Designing an antibody against a Corynebacterium cupin type-2 domain-containing protein

Target (residues written without a prefix): MSFHDVIAAAPAPVDGDGPAVQRLQTADGVNLIAMRFRAGQSLPDHRAAHPILVQCMEGRVRFSVGDRTETLTPGRVAHLPSMVPHRVDADEDSVFLLSMLT

Starting Fv (heavy chain H: and light chain L:, each numbered sequentially): VH: QVQLQESGPGLVKPSETLSLTCTVSGGSIIGSSISWIRQPPGKGLEWIGYIEWIGDTSYNPSLKSRVTISVDTSKKQFSLKLSSVTAADTAVYYCARDMLTSLDDDNLIWGQGTMVTVSS VL: QSALTQPASVSGSPGQSITISCTGTSSDFANLEYVSWYQQHPGKAPKFMIYDDSKRPSGVSNRFSGSKSGNTASLTISGLQAEDEADYYCSSWNSNAGIAFGGGTKLTVL

Folding the sequences together gives this model.
């Protein structure tokens, strides 16, 4: 069993276009990665080799797949199959959790 | 503008661990994956494994028991360790930014490669 | 034994078109996905020519085109030039097997 306080464990913010990134764990079936965005930072279009769950733990981000964009705030979860292109844009200072389903 | 450079010892003794580093310069690693590929002299390309920018790996099943790939995101460095080497592991070793995860096709690149010889 | 089979060699004259095939040899590669093609001149690192089955990276001539159907992918080079003489490799990705490379094809321009 592992336990993570994602907001407290998220790394300090960094300068630049993208977020600060911290791997919280690697475990059988799931890898957990926390990201801290300043407002205006983004993850440009990319894809992951595994299915993912994404959540905004604090703040507000836009999650885009093709022409569709969903606002993620606490309480919303998005699931994406492997190899589907996506991007993330932070509207506010935010903490983002990526769960990579391995 | 993005460049990859392999570094590490060119000569490794049998039974020891081959250790190489791939350094990314001139750009971000966000959304990228790096493959390690090798090519024995006069032979074709063999995929060793890849690592996504967030640290997740996939390995060639035939090498998986001997391979570890890792990333240091602050240094933009990717590492390959191949344990228990034999003469069959003699090859040019490449790192490459593959198109598996990155959608920035201006930066589809291979490193120049580094020759590693396994010999007593 | 490569998981993807390519002809050992192909040849053509300047100005002709040629096609290099890449065929999956296992159940993991019965339907090729995310096919890439690479050009390698002697003593040099490989270079991406095609990715995602048919897309060309920036800076790659439109004389190079890729296609795939089922377990077979093809690289077509039109308007052959002397500098096209090189080794060509295909690759494909599968969630079970990871990345596999073809055995390579030597292209000779006569």
């Amino acid at each position: 069993m592992s336990f993570h306080d994602v907001i407290a464990a998220a790394p300090a913010p960094v300068d630049g276009d993208g977020p600060a990134v911290q791997r919280l764990q690697t475990a059988d079936g799931v890898n957990l990665i926390a990201m801290r965005f300043r407002a205006g930072q983004s993850l440009p279009d990319h894809r992951a080799a595994h299915p993912i769950l994404v959540q905004c733990m604090e703040g507000r981000v836009r999650f885009s797949v093709g022409d569709r964009t969903e606002t993620l705030t606490p309480g919303r979860v998005a699931h994406l199959p492997s190899m589907v292109p996506h991007r993330v844009d932070a509207d506010e200072d935010s903490v983002f959790l990526l769960s990579m389903l391995t | 503008q993005v460049q990859l450079q392999e570094s590490g010892p060119g000569l490794v003794k049998p039974s020891e661990t081959l250790s190489l580093t791939c350094t990314v310069s001139g750009g971000s690693i966000i959304g990228s994956s790096i493959s390690w590929i090798r090519q024995p002299p006069g032979k074709g390309l063999e995929w060793i494994g890849y690592i996504e920018w967030i640290g997740d790996t996939s390995y060639n099943p035939s090498l998986k028991s001997r391979v570890t790939i890792s990333v240091d995101t602050s240094k933009k460095q990717f590492s390959l360790k191949l344990s228990s080497v034999t003469a069959a592991d003699t090859a040019v070793y490449y790192c490459a930014r593959d198109m598996l995860t990155s959608l920035d096709d201006d930066n589809l690149i291979w490193g120049q490669g580094t020759m590693v010889t396994v010999s007593s | 034994q490569s998981a993807l089979t390519q002809p050992a060699s192909v040849s053509g004259s300047p100005g002709q078109s040629i096609t290099i095939s890449c065929t999956g040899t296992s159940s993991d590669f019965a339907n090729l996905e995310y096919v890439s093609w690479y050009q390698q001149h002697p003593g040099k690192a490989p270079k991406f020519m095609i990715y995602d089955d048919s897309k060309r990276p920036s800076g790659v001539s439109n004389r190079f085109s890729g296609s795939k159907s089922g377990n077979t992918a093809s690289l077509t080079i039109s308007g052959l030039q002397a500098e096209d003489e090189a080794d060509y490799y295909c690759s494909s990705w599968n969630s079970n097997a990871g990345i596999a490379f073809g055995g390579g094809t030597k292209l000779t321009v006569l």

All structures and outcomes here are computed predictions, and none has been confirmed by experiment.

1. Is H:G31→K + L:Y34→I favourable or unfavourable for binding? Strongly unfavourable, by prediction. The lysine reaches target L43 and P44, but neighbouring H:I30 loses L43, and H:L100 loses its backbone hydrogen bond to R47. Isoleucine meets R47 and M83 as tyrosine did, though without a flat ring. The starting design remains the parent.

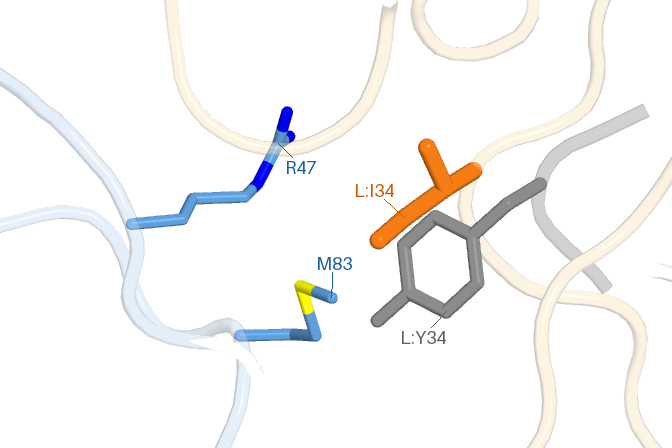
L:Y34→I beside target R47 and M83, with the old side chain gray, the new one orange and target residues blue. Dashes in these pictures mark polar contacts in a single prediction; the description keeps to bonds found in a majority of the models.

2. Does H:W53→R + H:I54→T weaken binding? Yes, it is predicted to weaken it greatly. In CDR-H2, tryptophan covers the target's hydrophobic V21, M35 and L43; arginine keeps only L43 and adds H46. Threonine holds I33 but gives up M100. Stripping cover from this greasy surface may be the cost, though the swaps are not tested separately.

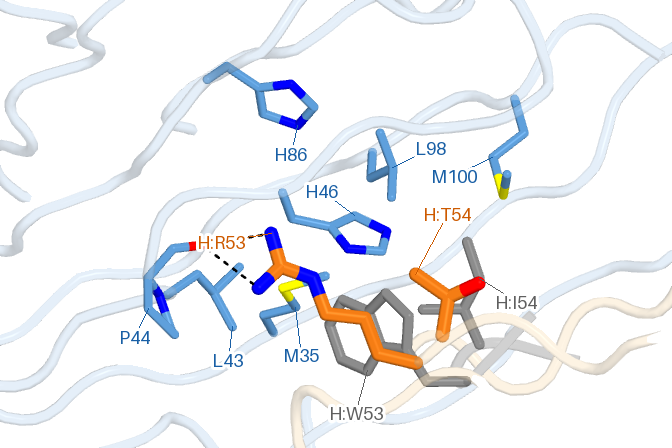
H:W53→R + H:I54→T near target M35, L43, H46 and M100.

3. Should H:W53→K + H:L100→I go into the affinity-maturation round? No; it seems to undermine predicted binding. Lysine hydrogen-bonds to target H46 and touches L98, but abandons V21, M35 and L43. Isoleucine in CDR-H3 preserves leucine's contacts with R47 and M83, so the lost tryptophan is the likelier cause.

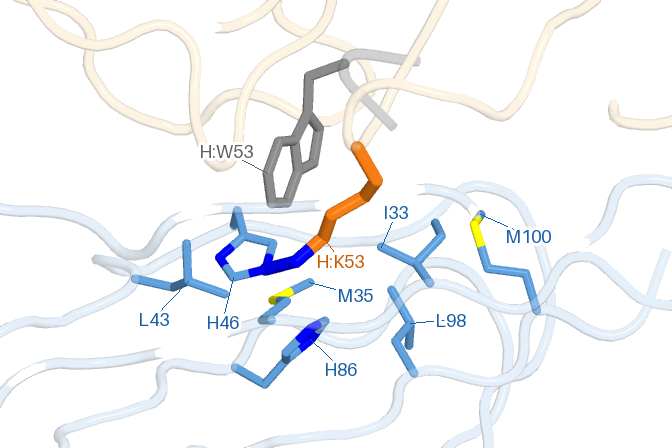
H:W53→K near target M35, L43, H46 and L98.

4. Is H:G31→M + L:Y34→R harmful or helpful? Very harmful, the prediction suggests. Methionine adds contact with target L43 and P44, but the new arginine puts a positive charge beside R47, where tyrosine lay. Repulsion could explain why H:M99 and H:L100 lose their backbone hydrogen bonds to R47.

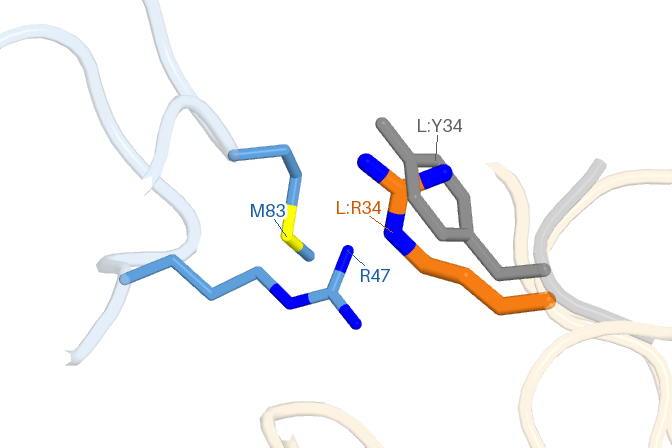
L:Y34→R beside target R47 and M83.

5. Is binding better after H:E52→H + H:D56→Q, or not? No, it is predicted to be worse. Histidine drops glutamate's hydrogen bond to the target A49 backbone and only grazes R47. Glutamine still bonds to N31 and adds H50. Both swaps remove a negative charge, which may matter, but the contacts do not settle the cause.

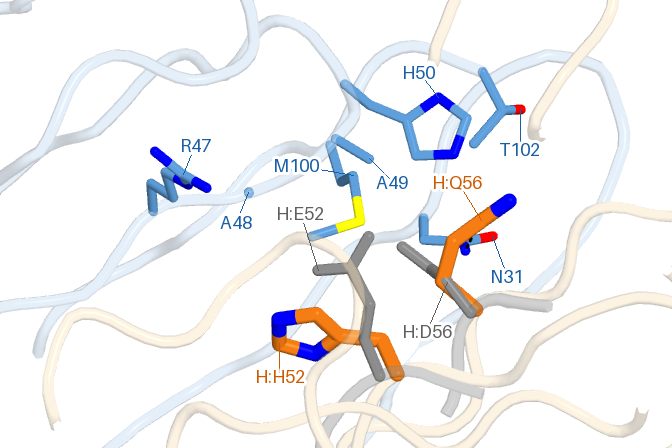
H:E52→H + H:D56→Q near target N31, R47, A49 and H50.

6. Would H:E52→D + H:L100→I hurt how this binder sticks to the target? No, it is predicted to help. Aspartate keeps the charge but loses the bond to target A49, which therefore looks dispensable. Isoleucine retains R47 and M83, while H:I54 gains V21. These small shifts do not clearly explain the gain. This variant becomes the parent.

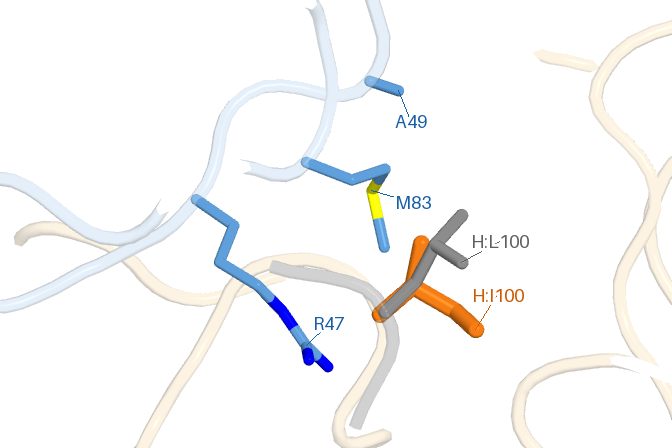
H:L100→I beside target R47, A49 and M83.

7. Is H:D56→I + L:D52→A favourable or unfavourable for binding? Unfavourable, as modelled. Isoleucine still touches target N31 and M100 but cannot make aspartate's hydrogen bonds to N31 and H50. Alanine removes the CDR-L2 salt bridge to R47, and H:M99 and H:T101 lose their backbone bonds to that arginine, although H:S102 gains one. Both acids probably supply useful polar pairing.

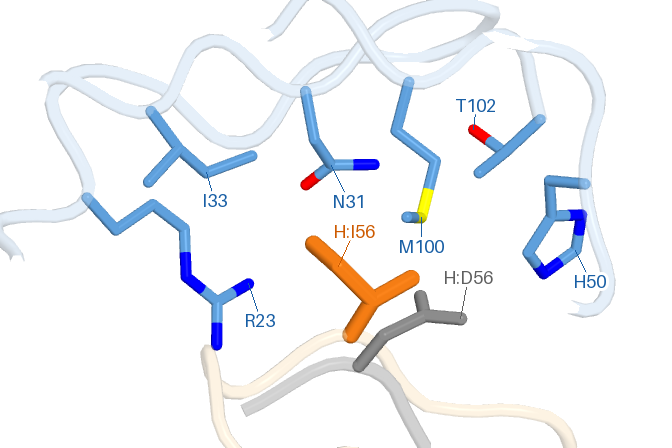
H:D56→I near target N31, H50 and M100.

8. Does H:L103→E + L:D52→S weaken binding? Yes, sharply, in the prediction. The salt bridge to target R47 passes from the light chain to the new glutamate, leaving serine hardly in contact. Leucine's broad fit against D45, H46, R47 and P85 disappears. A relocated charge pair apparently cannot make up for both losses.

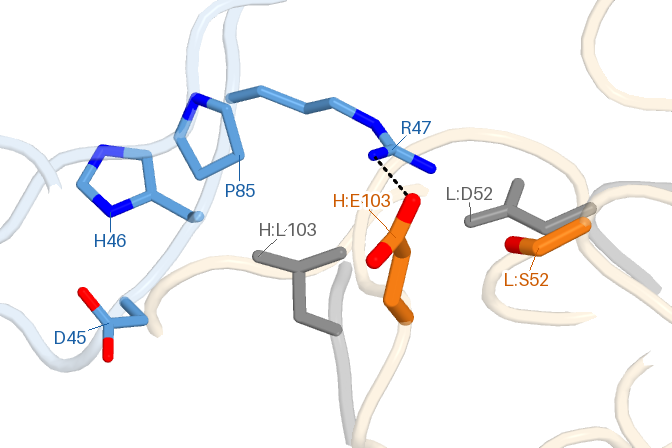
H:L103→E + L:D52→S near target D45, H46, R47 and P85.

9. Should H:W53→H + L:D52→E go into the affinity-maturation round? No; predicted binding falls a long way. Glutamate preserves the salt bridge to target R47, but the smaller, more polar histidine finds no lasting contact where tryptophan covered V21, M35 and L43. An aromatic ring alone seems insufficient here.

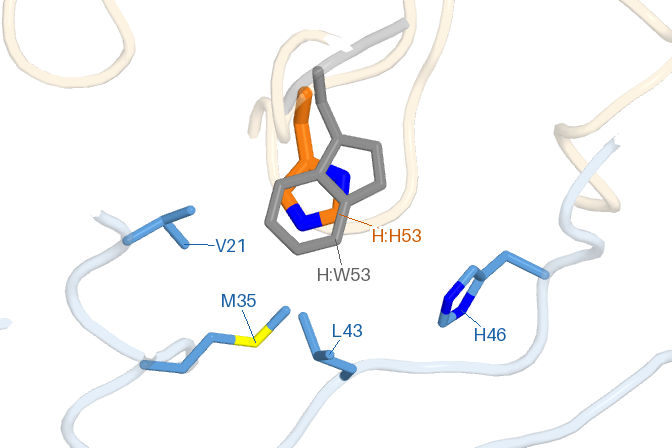
H:W53→H near target V21, M35, L43 and H46.

10. Is H:G31→H + H:T101→L harmful or helpful? Harmful, going by the prediction. Leucine keeps threonine's backbone bond to target R47 and adds A49 and M83, while histidine merely brushes L43. Elsewhere, H:G55 loses its hydrogen bond to R23 and H:D56 its bond to H50. The added bulk may shift the binder enough to loosen CDR-H2.

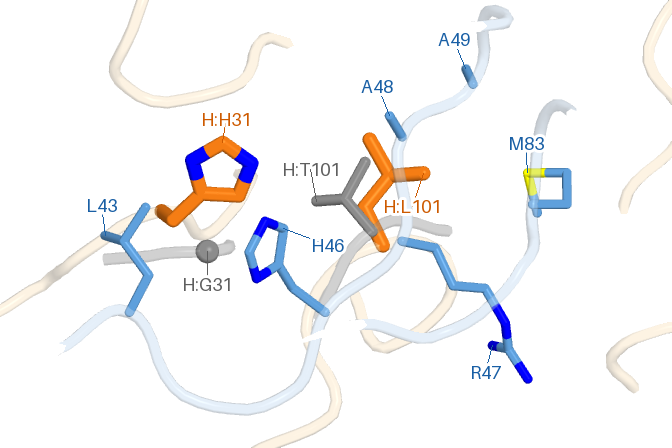
H:G31→H + H:T101→L near target L43, R47, A49 and M83.

11. Is binding better after H:I54→N + L:Y34→D, or not? No, it is computed to be much worse. Asparagine keeps target I33 and the backbone bond to R23 but loses V21 and M100. Aspartate forms a salt bridge with R47 yet surrenders tyrosine's contact with M83. The new charge pair seems a poor exchange for nonpolar surface.

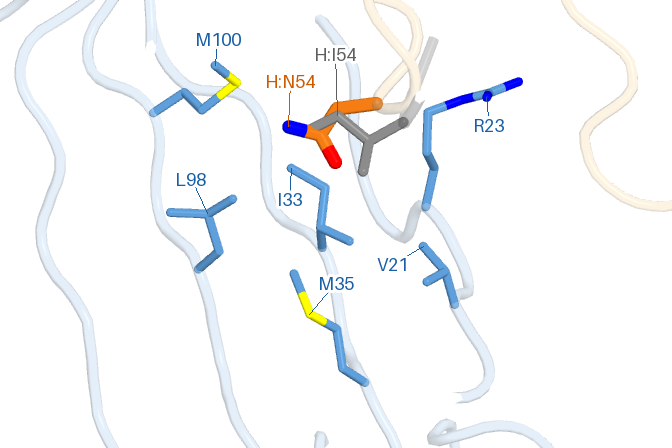
H:I54→N near target V21, R23, I33 and M100.

12. Would H:T101→N + L:D52→Y hurt how this binder sticks to the target? Yes, it is predicted to hurt badly. Both new residues touch target R47, but the backbone bond from H:T101 and the salt bridge from L:D52 are gone, as is the bond from H:M99. R47 appears to need polar partners as well as close neighbours.

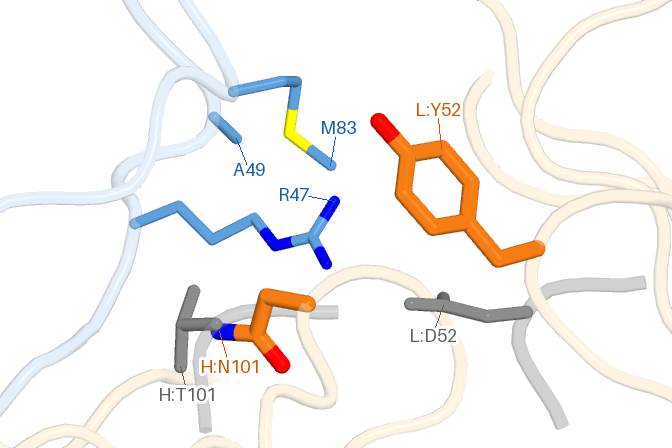
H:T101→N + L:D52→Y near target R47, A49 and M83.

13. Is H:G31→Y + H:I54→E favourable or unfavourable for binding? Highly unfavourable, in the model. Glutamate retains the backbone bond to target R23 but loses V21, I33 and M100, a hydrophobic patch ill suited to a charge. Tyrosine reaches L43 while H:I30 loses P44, possibly through crowding in CDR-H1.

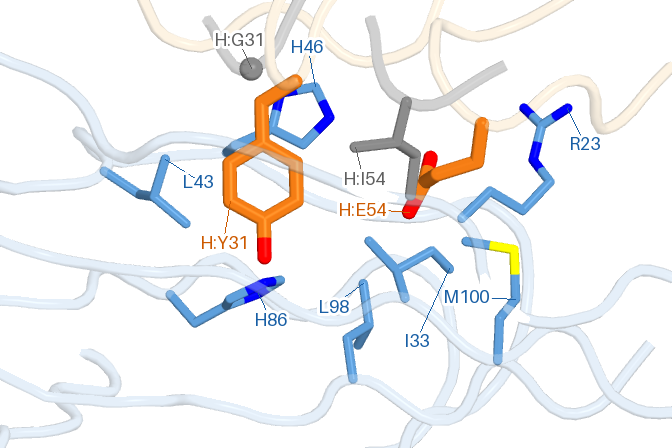
H:G31→Y + H:I54→E near target R23, I33, L43 and M100.

14. Does H:I54→T + L:W93→M weaken binding? No, it is predicted to strengthen it. Threonine keeps only target I33, letting go of V21, M100 and R23. Methionine in CDR-L3 keeps M83 but not A49, and H:W53 gains H46. With mostly losses, the contacts leave the gain unexplained. The same threonine appeared in variant 2, so the arginine there now looks more suspect. Both swaps pass into the parent.

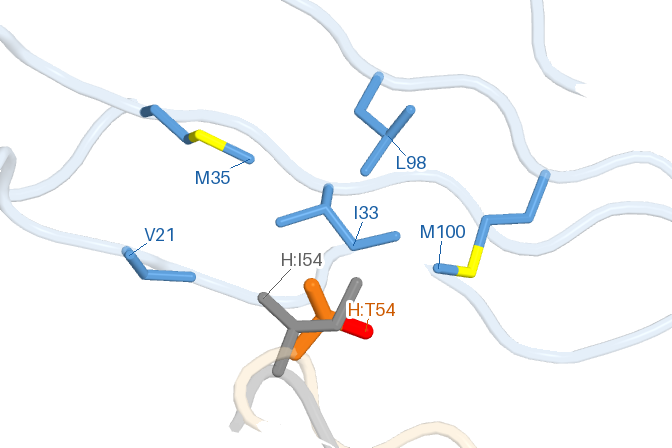
H:I54→T near target V21, I33 and M100.

15. Should H:T101→Y + H:L103→V go into the affinity-maturation round? No; it seems to undermine modelled binding severely. Valine touches the same target residues as leucine: D45, H46, R47 and P85. Tyrosine reaches A49 but loses threonine's backbone bond to R47, and H:M99 loses its own. The large ring may pull CDR-H3 out of register with the target loop.

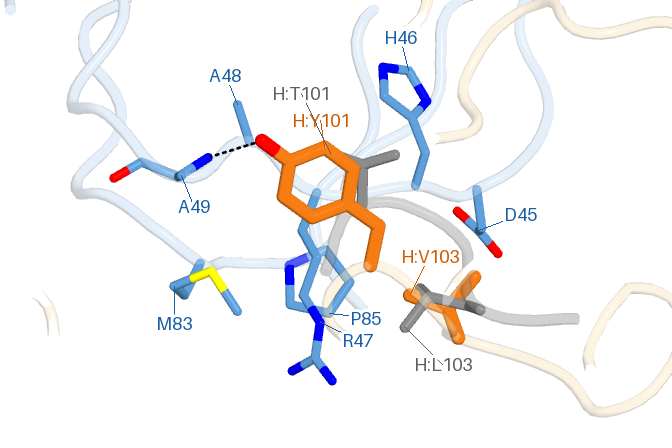
H:T101→Y + H:L103→V near target D45, H46, R47, A49 and P85.

16. Is H:D52→V + L:Y34→V harmful or helpful? Very harmful, according to the prediction. The heavy-chain aspartate only grazes target M100, and its replacement makes no stable contact. The light-chain valine scarcely reaches R47 and M83, probably being too short to stand in for a ring. Losing the acid may also contribute.

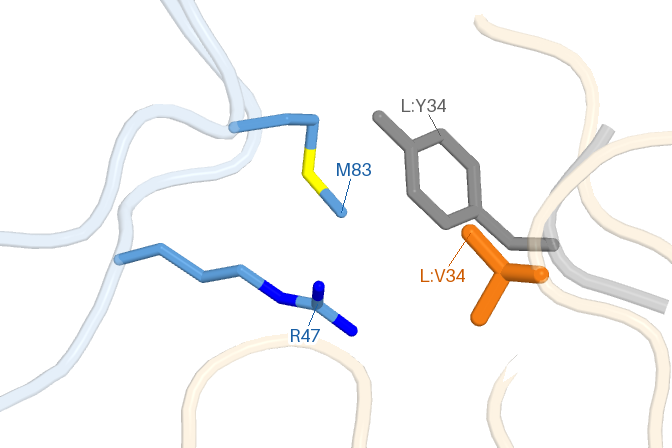
L:Y34→V beside target R47 and M83.

17. Is binding better after H:G31→A + L:Y34→F, or not? Better, yes, as predicted. Where glycine only skimmed target H46, alanine's methyl rests against P44 and H46, and H:T101 gains H46 too. Phenylalanine keeps the ring against R47 and M83, suggesting that the hydroxyl is unnecessary. Either swap could supply the gain, and both are kept.

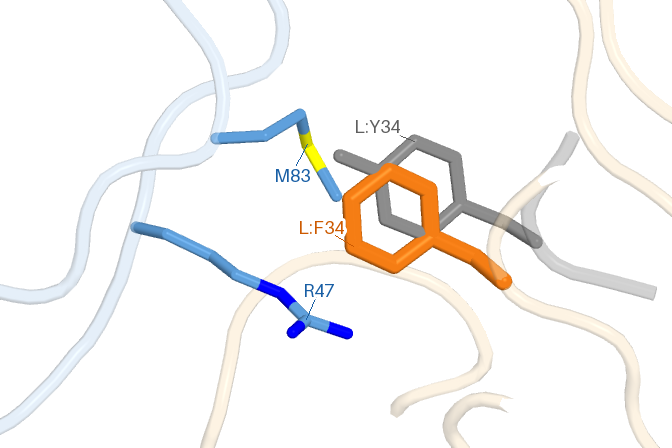
L:Y34→F beside target R47 and M83.

Variant 17 is the best overall, with a confidently modelled interface and far better predicted binding than the start. It carries H:G31→A + H:E52→D + H:I54→T + H:L100→I + L:Y34→F + L:W93→M.

Final design: VH: QVQLQESGPGLVKPSETLSLTCTVSGGSIIASSISWIRQPPGKGLEWIGYIDWTGDTSYNPSLKSRVTISVDTSKKQFSLKLSSVTAADTAVYYCARDMITSLDDDNLIWGQGTMVTVSS VL: QSALTQPASVSGSPGQSITISCTGTSSDFANLEFVSWYQQHPGKAPKFMIYDDSKRPSGVSNRFSGSKSGNTASLTISGLQAEDEADYYCSSMNSNAGIAFGGGTKLTVL

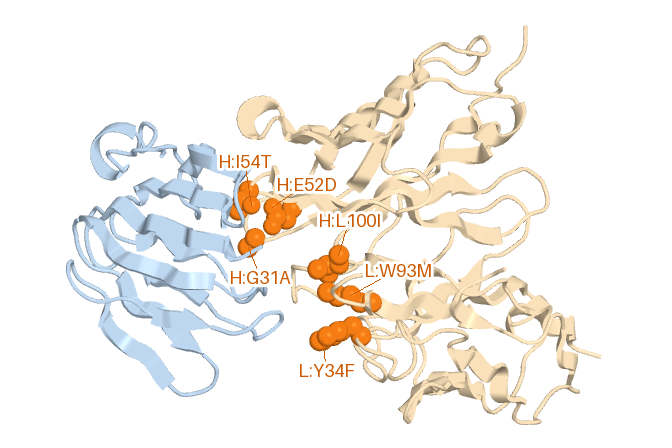
The whole final complex, with the target pale blue, the binder pale orange and side chains that differ from the start shown as orange spheres.

What does this target want from a binder? Because every variant pairs its swaps, individual preferences are inferred. The predictions favour surrounding target R47 with an acid at L:52, backbone hydrogen bonds from H:I100 and H:T101, and leucine at H:103, which also covers D45, H46 and P85. An aromatic ring at L:34 spans R47 and M83, with H:I100 and L:M93 adding nonpolar contact to M83.

On the target's strands, the predictions favour tryptophan at H:53 over V21, M35 and L43, and a β-branched residue, threonine or isoleucine, at H:54 against I33. The H:G55 backbone bonds to R23, and aspartate at H:56 pairs with N31 and H50. A small alanine suits H:31 beside P44 and H46, and H:52 does best as an acid despite little direct contact.

The predictions argue against bulky side chains at H:31 and H:101, polar or charged replacements for H:W53, asparagine or glutamate at H:54, losing the ring at L:34, and removing the salt bridge from L:D52 to target R47.